# Side-chain changes in a minibinder against a PTS EIIA domain

The target was a PTS EIIA type-1 domain-containing protein from Bacillota, possibly a single domain of the full protein. Its site combined strands, loops and short helical segments, with hydrophobic side chains set among polar and charged ones.

Target sequence: MNFLDKLIHKDNHSILAVTHGKVLHIEKIPDHAFSNRLIGDGLAIEINSPHIYAPCTGTINSIASTRHAFTILLENGVEILVHIGLNTSKPNEHDFNYHVNVGDHITPDTHILTLSQQFLHSHQFKVITPIIILNSHEHPIKIMTTSSYTKKGKTLFTYK

Starting minibinder, 86 residues: SNPFDDFFASFQFSELTPEQIIDILEKNLKIIRKRFKDNPNYKKVKKQTKELRKRYEAGEELGTEDFQKPLPILYKLMAVFKPEDN

The binder engaged the site mainly through helices 1 and 4 and the loops following them. All structures were computed rather than measured, so every effect on binding should be read as a prediction.

## 1. Q68→R

Q68→R, in helix 4, was predicted to bind worse than the starting design. The glutamine had only grazed target N36, R37, L38 and H137, and the mutant could not be placed reliably. A positive charge near R37 may have been unfavorable.

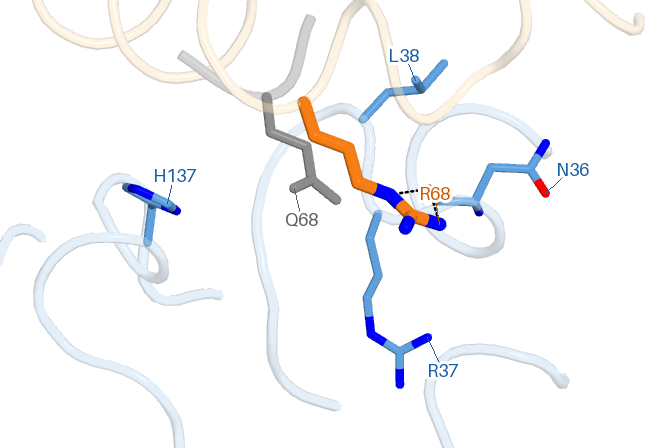
Q68→R beside target N36, R37, L38 and H137, with the old side chain gray, the new one orange and target residues blue. Dashes in these pictures mark polar contacts in a single prediction; the description keeps to bonds found in a majority of the models.

## 2. Q12→E

Predicted affinity was essentially unchanged by Q12→E in helix 1, and the start remained the current lead. Glutamine had hydrogen-bonded to target D31 and N87, whereas glutamate only brushed N87. The contacts did not explain why this cost so little.

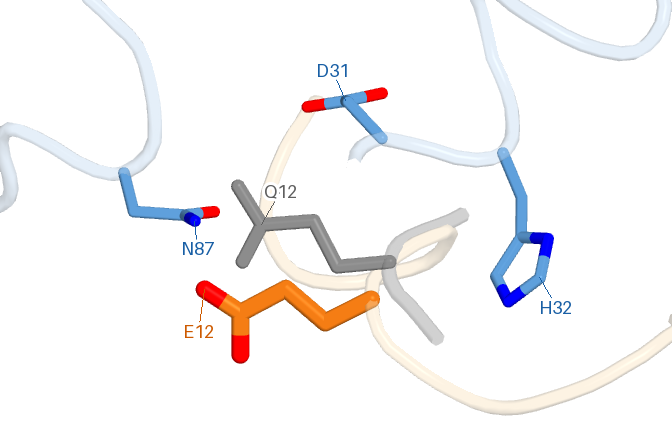
Q12→E with target D31, H32 and N87.

## 3. L71→H

With L71→H in helix 4, predicted affinity was lower. Leucine had rested against target L38, and the mutant had no dependable binding mode. The more polar histidine probably suited that hydrophobic neighbor poorly.

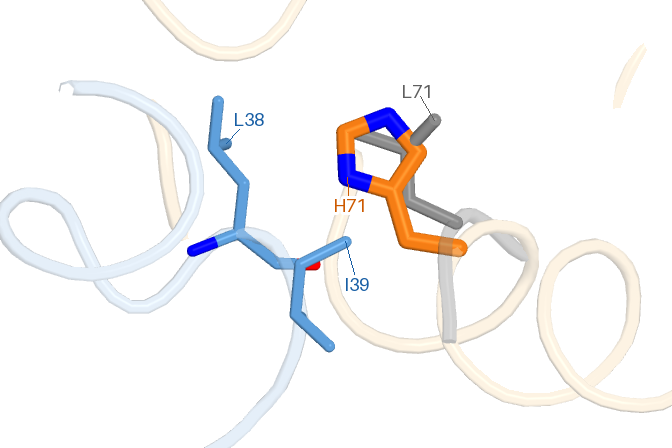
L71→H, overlaid on the earlier pose, with target L38 and I39.

## 4. D5→T/F11→R

The helix 1 pair D5→T/F11→R was predicted to bind worse. Binder D5 had hydrogen-bonded to target S89, and F11 had covered target A33 and L38. The mutant's placement was uncertain; either losing the aspartate or bringing charge onto a nonpolar patch could have been responsible.

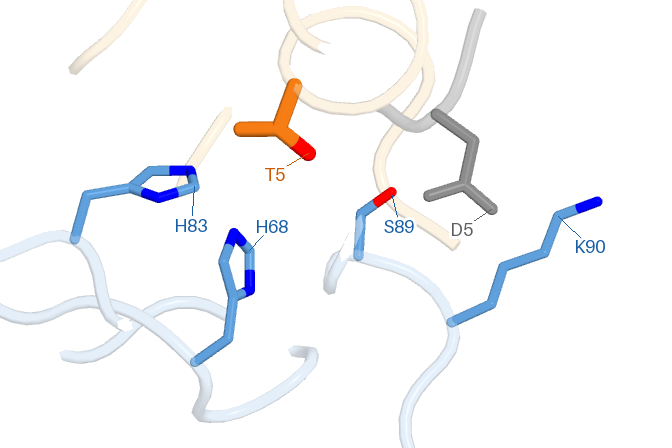
D5→T, overlaid on the earlier pose, near target S89 and K90.

## 5. F13→Y/L71→Y

F13→Y/L71→Y left predicted binding about the same and was not kept. Loop residue 13 went from skimming target P30 and H32 to hydrogen-bonding with N87, while binder Y71 reached both L38 and I39 of the target. Position 71 apparently tolerated a ring with enough hydrophobic surface.

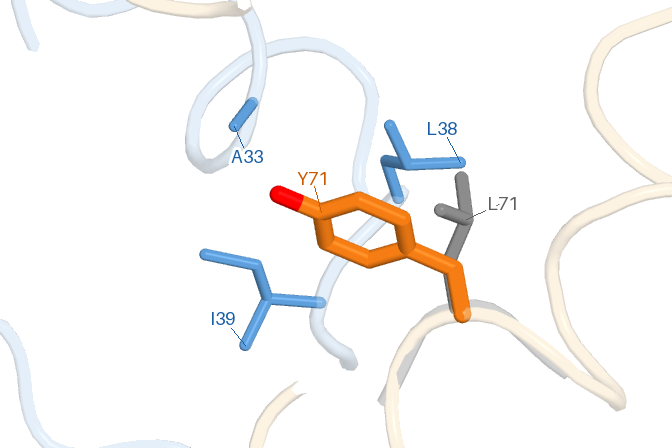
L71→Y with target A33, L38 and I39.

## 6. E15→S/Y75→M

Predicted affinity fell with E15→S/Y75→M. Binder E15, in the loop, had scarcely met target H32 and N36, but Y75 in helix 4 had lain against target I39 and L81. No reliable complex emerged. Losing the ring seemed the likelier cause, though neither mutation was tested alone.

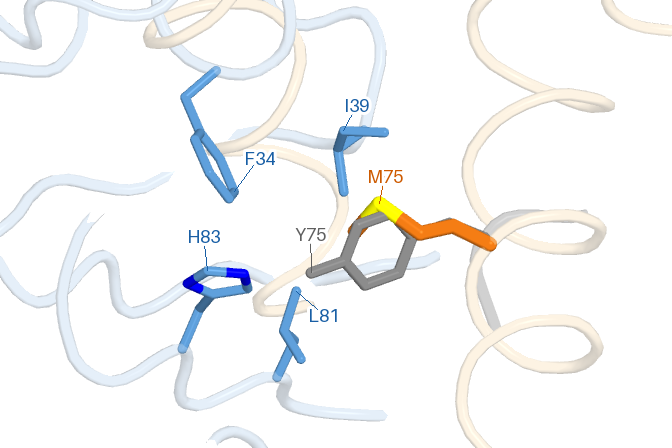
Y75→M, overlaid on the earlier pose, with target I39, L81 and H83.

## 7. F81→D

F81→D, in the loop after helix 4, was predicted to bind worse. The phenylalanine's backbone had hydrogen-bonded to target S65, and the mutant's position was unresolved. Aspartate has the same backbone groups, so that contact offered no clear explanation.

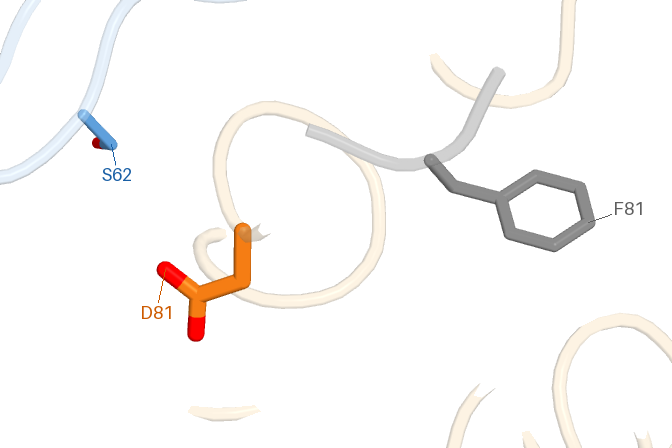
F81→D, overlaid on the earlier pose, near target S62.

## 8. F8→L/F13→G

The design carrying F8→L/F13→G was predicted to bind far better and became the current lead. In helix 1, F8 had contacted target F34 and H83, while leucine kept only H83. Binder G13 made a backbone hydrogen bond to target H32, which F13 had merely brushed. A smaller side chain and a more flexible loop may have eased the fit, but this comparison could not separate them.

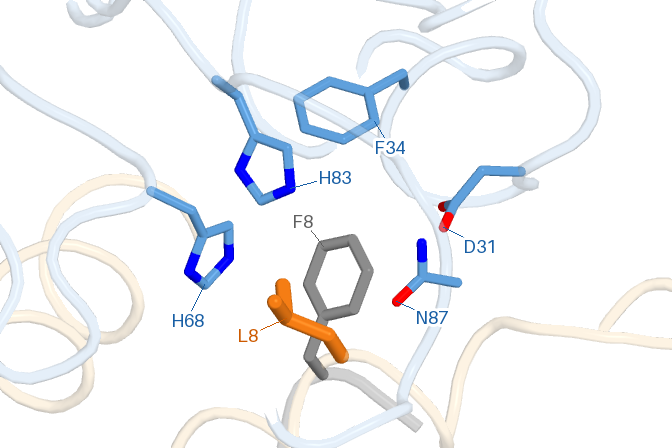
F8→L with target F34, H68 and H83.

## 9. F11→R/K76→L

Predicted affinity was far lower with F11→R/K76→L. Binder F11 had covered target A33 and L38, while K76 in helix 4 had formed a salt bridge with target E79 and leaned on L134. The mutant found no convincing pose, plausibly because it put charge on a hydrophobic patch and removed a charge partner elsewhere.

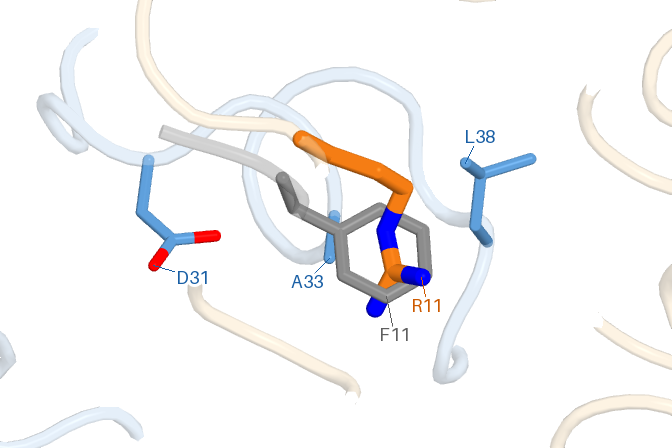
F11→R with target D31, A33 and L38.

## 10. T64→N

T64→N, in helix 4, gave much higher predicted affinity and was carried forward. Threonine had hardly reached target N36 and L38, whereas asparagine packed against both. Its longer side chain, unbranched at the beta carbon, probably fitted this partly polar surface better.

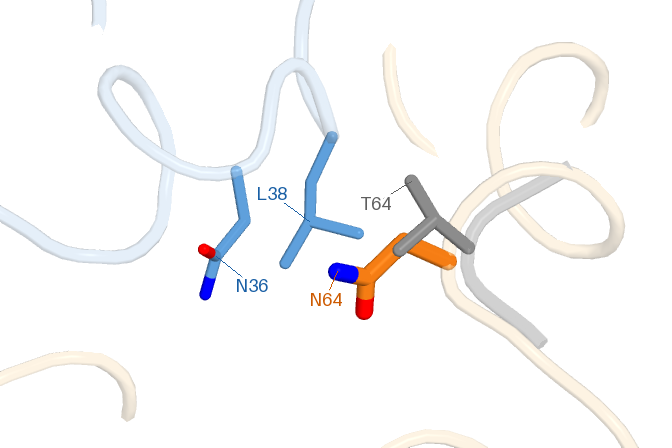
T64→N with target N36 and L38.

## 11. L8→F

The reversal L8→F was predicted to bind far worse. The ring regained target F34 alongside H83, but hydrogen bonds were lost from binder Q12 to target D31 and from the binder's A79 backbone to target S65. Leucine therefore mattered in its own right here, perhaps because the bulkier ring shifted the rest of the interface.

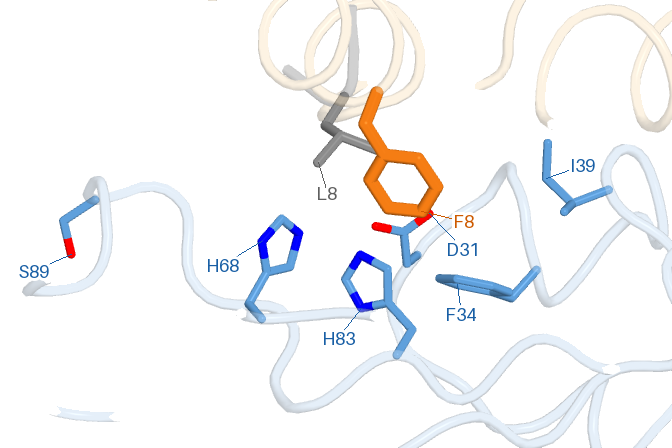
L8→F with target D31, F34 and H83.

## 12. A79→I

A79→I, late in helix 4, lowered predicted affinity. Isoleucine retained target A64 and the backbone-to-backbone bond with S65, and added target A69. However, the other bond to S65 disappeared, as did binder L8's contact with target H83, suggesting that close seating needed a small residue.

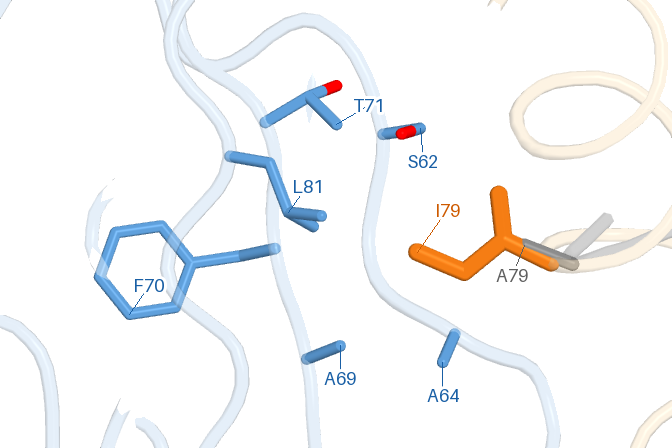
A79→I with target A64, A69 and L81.

## 13. N64→P/Q68→R

Together, N64→P/Q68→R were predicted to bind much worse. Proline largely withdrew from target N36 and L38. Binder Q68 had by now bonded to the backbone of target R37; arginine bonded to both the N36 and R37 backbones but brought its charge close to R37. Binder Q12 also lost its bond to target D31. Repulsion and lost packing could both have contributed.

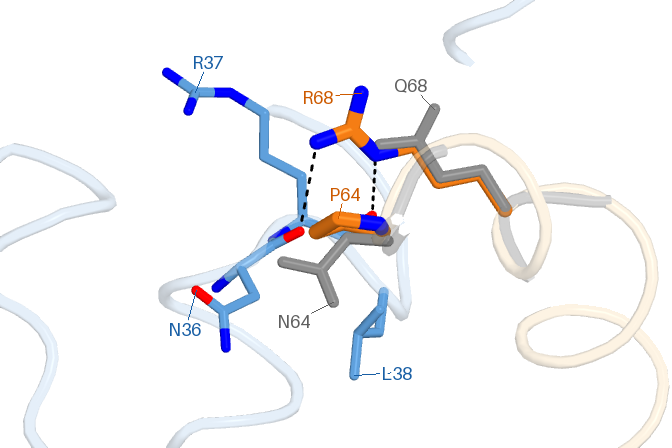
N64→P/Q68→R with target N36, R37 and L38.

## 14. F4→I/S14→P

Predicted affinity was higher with F4→I/S14→P, which became the current lead. In helix 1, F4 had packed against target A64 and H68, while isoleucine only skimmed T66 and H68. Proline gave up serine's glancing contact with target H32, and binder L8 and N64 lost their packing with target H83 and N36, respectively.

In exchange, binder Q12 settled against target D31 and bonded to the H32 backbone. Proline may have shaped the loop to favor this, though neither mutation was isolated.

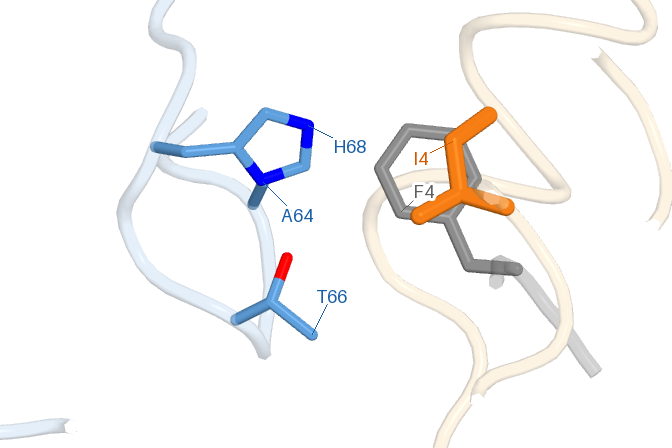
F4→I with target A64, T66 and H68.

## 15. L16→P/Q68→R

L16→P/Q68→R was predicted to bind worse. Loop residue 16 moved from grazing target L38 to packing against H32, and residue 68 traded its bond to the target R37 backbone for packing. Binder F11 and E15 gained backbone bonds to H32, and F7 reached target I39. Yet binder Q12 lost its H32 backbone bond, and K69 left target H137. The result fitted the earlier arginine designs at position 68, although proline may have contributed.

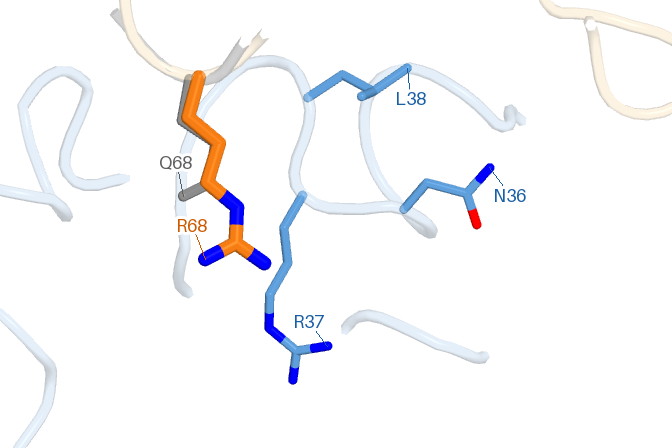
Q68→R with target N36, R37 and L38.

## 16. N64→D

Lower predicted affinity followed N64→D. Asparagine had packed against target L38, but aspartate made only marginal contact with N36 and L38, and binder Q68 lost its bond to target R37. Since the side chains are similar in shape, the neutral amide probably mattered.

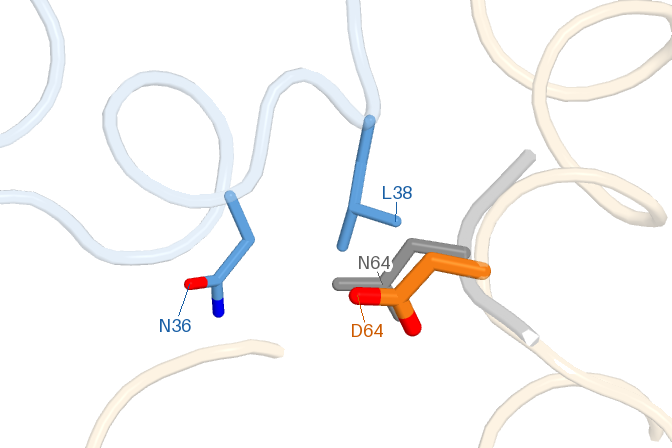
N64→D with target N36 and L38.

## 17. N64→P/P72→R

N64→P/P72→R, both in helix 4, was predicted to bind far worse. Binder N64 had rested on target L38, and P72 on target I39 and L134; the mutant could not be positioned with confidence. A long, charged arginine probably suited that hydrophobic patch badly, but losing asparagine could also have been costly.

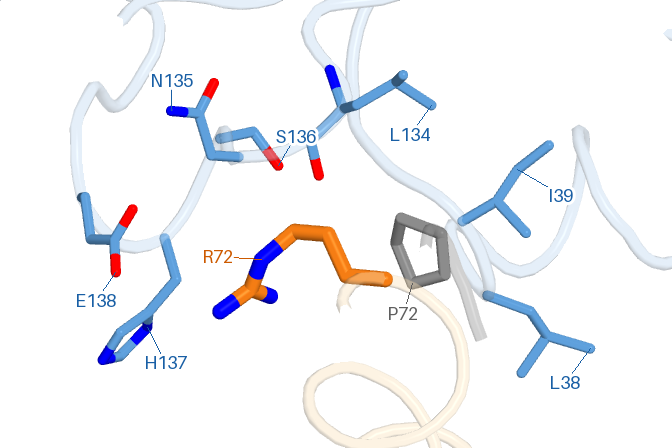
P72→R with target L38, I39, L134 and H137.

## What the predictions favored

The best design was number 14, carrying F4→I/F8→L/F13→G/S14→P/T64→N. It was predicted to bind far better than the start, with a confidently modeled interface.

Final sequence: SNPIDDFLASFQGPELTPEQIIDILEKNLKIIRKRFKDNPNYKKVKKQTKELRKRYEAGEELGNEDFQKPLPILYKLMAVFKPEDN

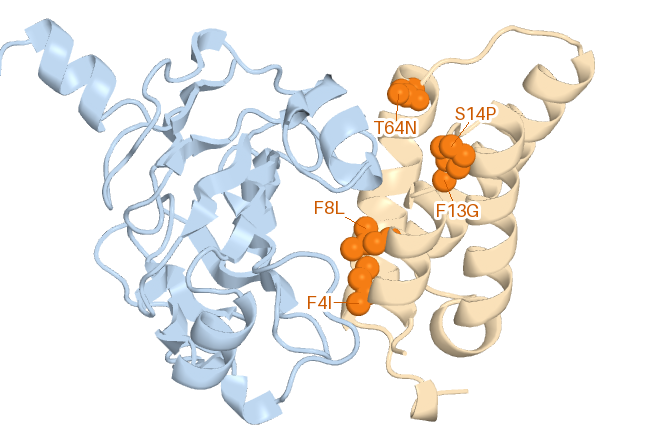
The final complex, with the target pale blue, the binder pale orange and side chains differing from the start as orange spheres.

The predictions favored hydrophobic or aromatic binder residues at F11, L71, P72 and Y75, covering target A33, L38, I39, L81 and L134. Polar contacts completed the interface: binder Q12 with target D31 and H32, Q68 with the R37 backbone, Y75 with H83, and positively charged K76 with E79. The binder's backbone held target H32 through G13, and S65 through A79 and F81.

Single mutations supported leucine over phenylalanine at binder position 8, neutral amides at 64 and 68, and small alanine at 79. Glycine 13, isoleucine 4 and proline 14 were supported only in pairs. The models disfavored arginine at 68, histidine at 71, aspartate at 64 or 81, and extra bulk at 8 or 79, even when it added local contacts. Paired mutations also argued, less directly, against arginine at 11 or 72, proline at 64, and giving up Y75 or K76.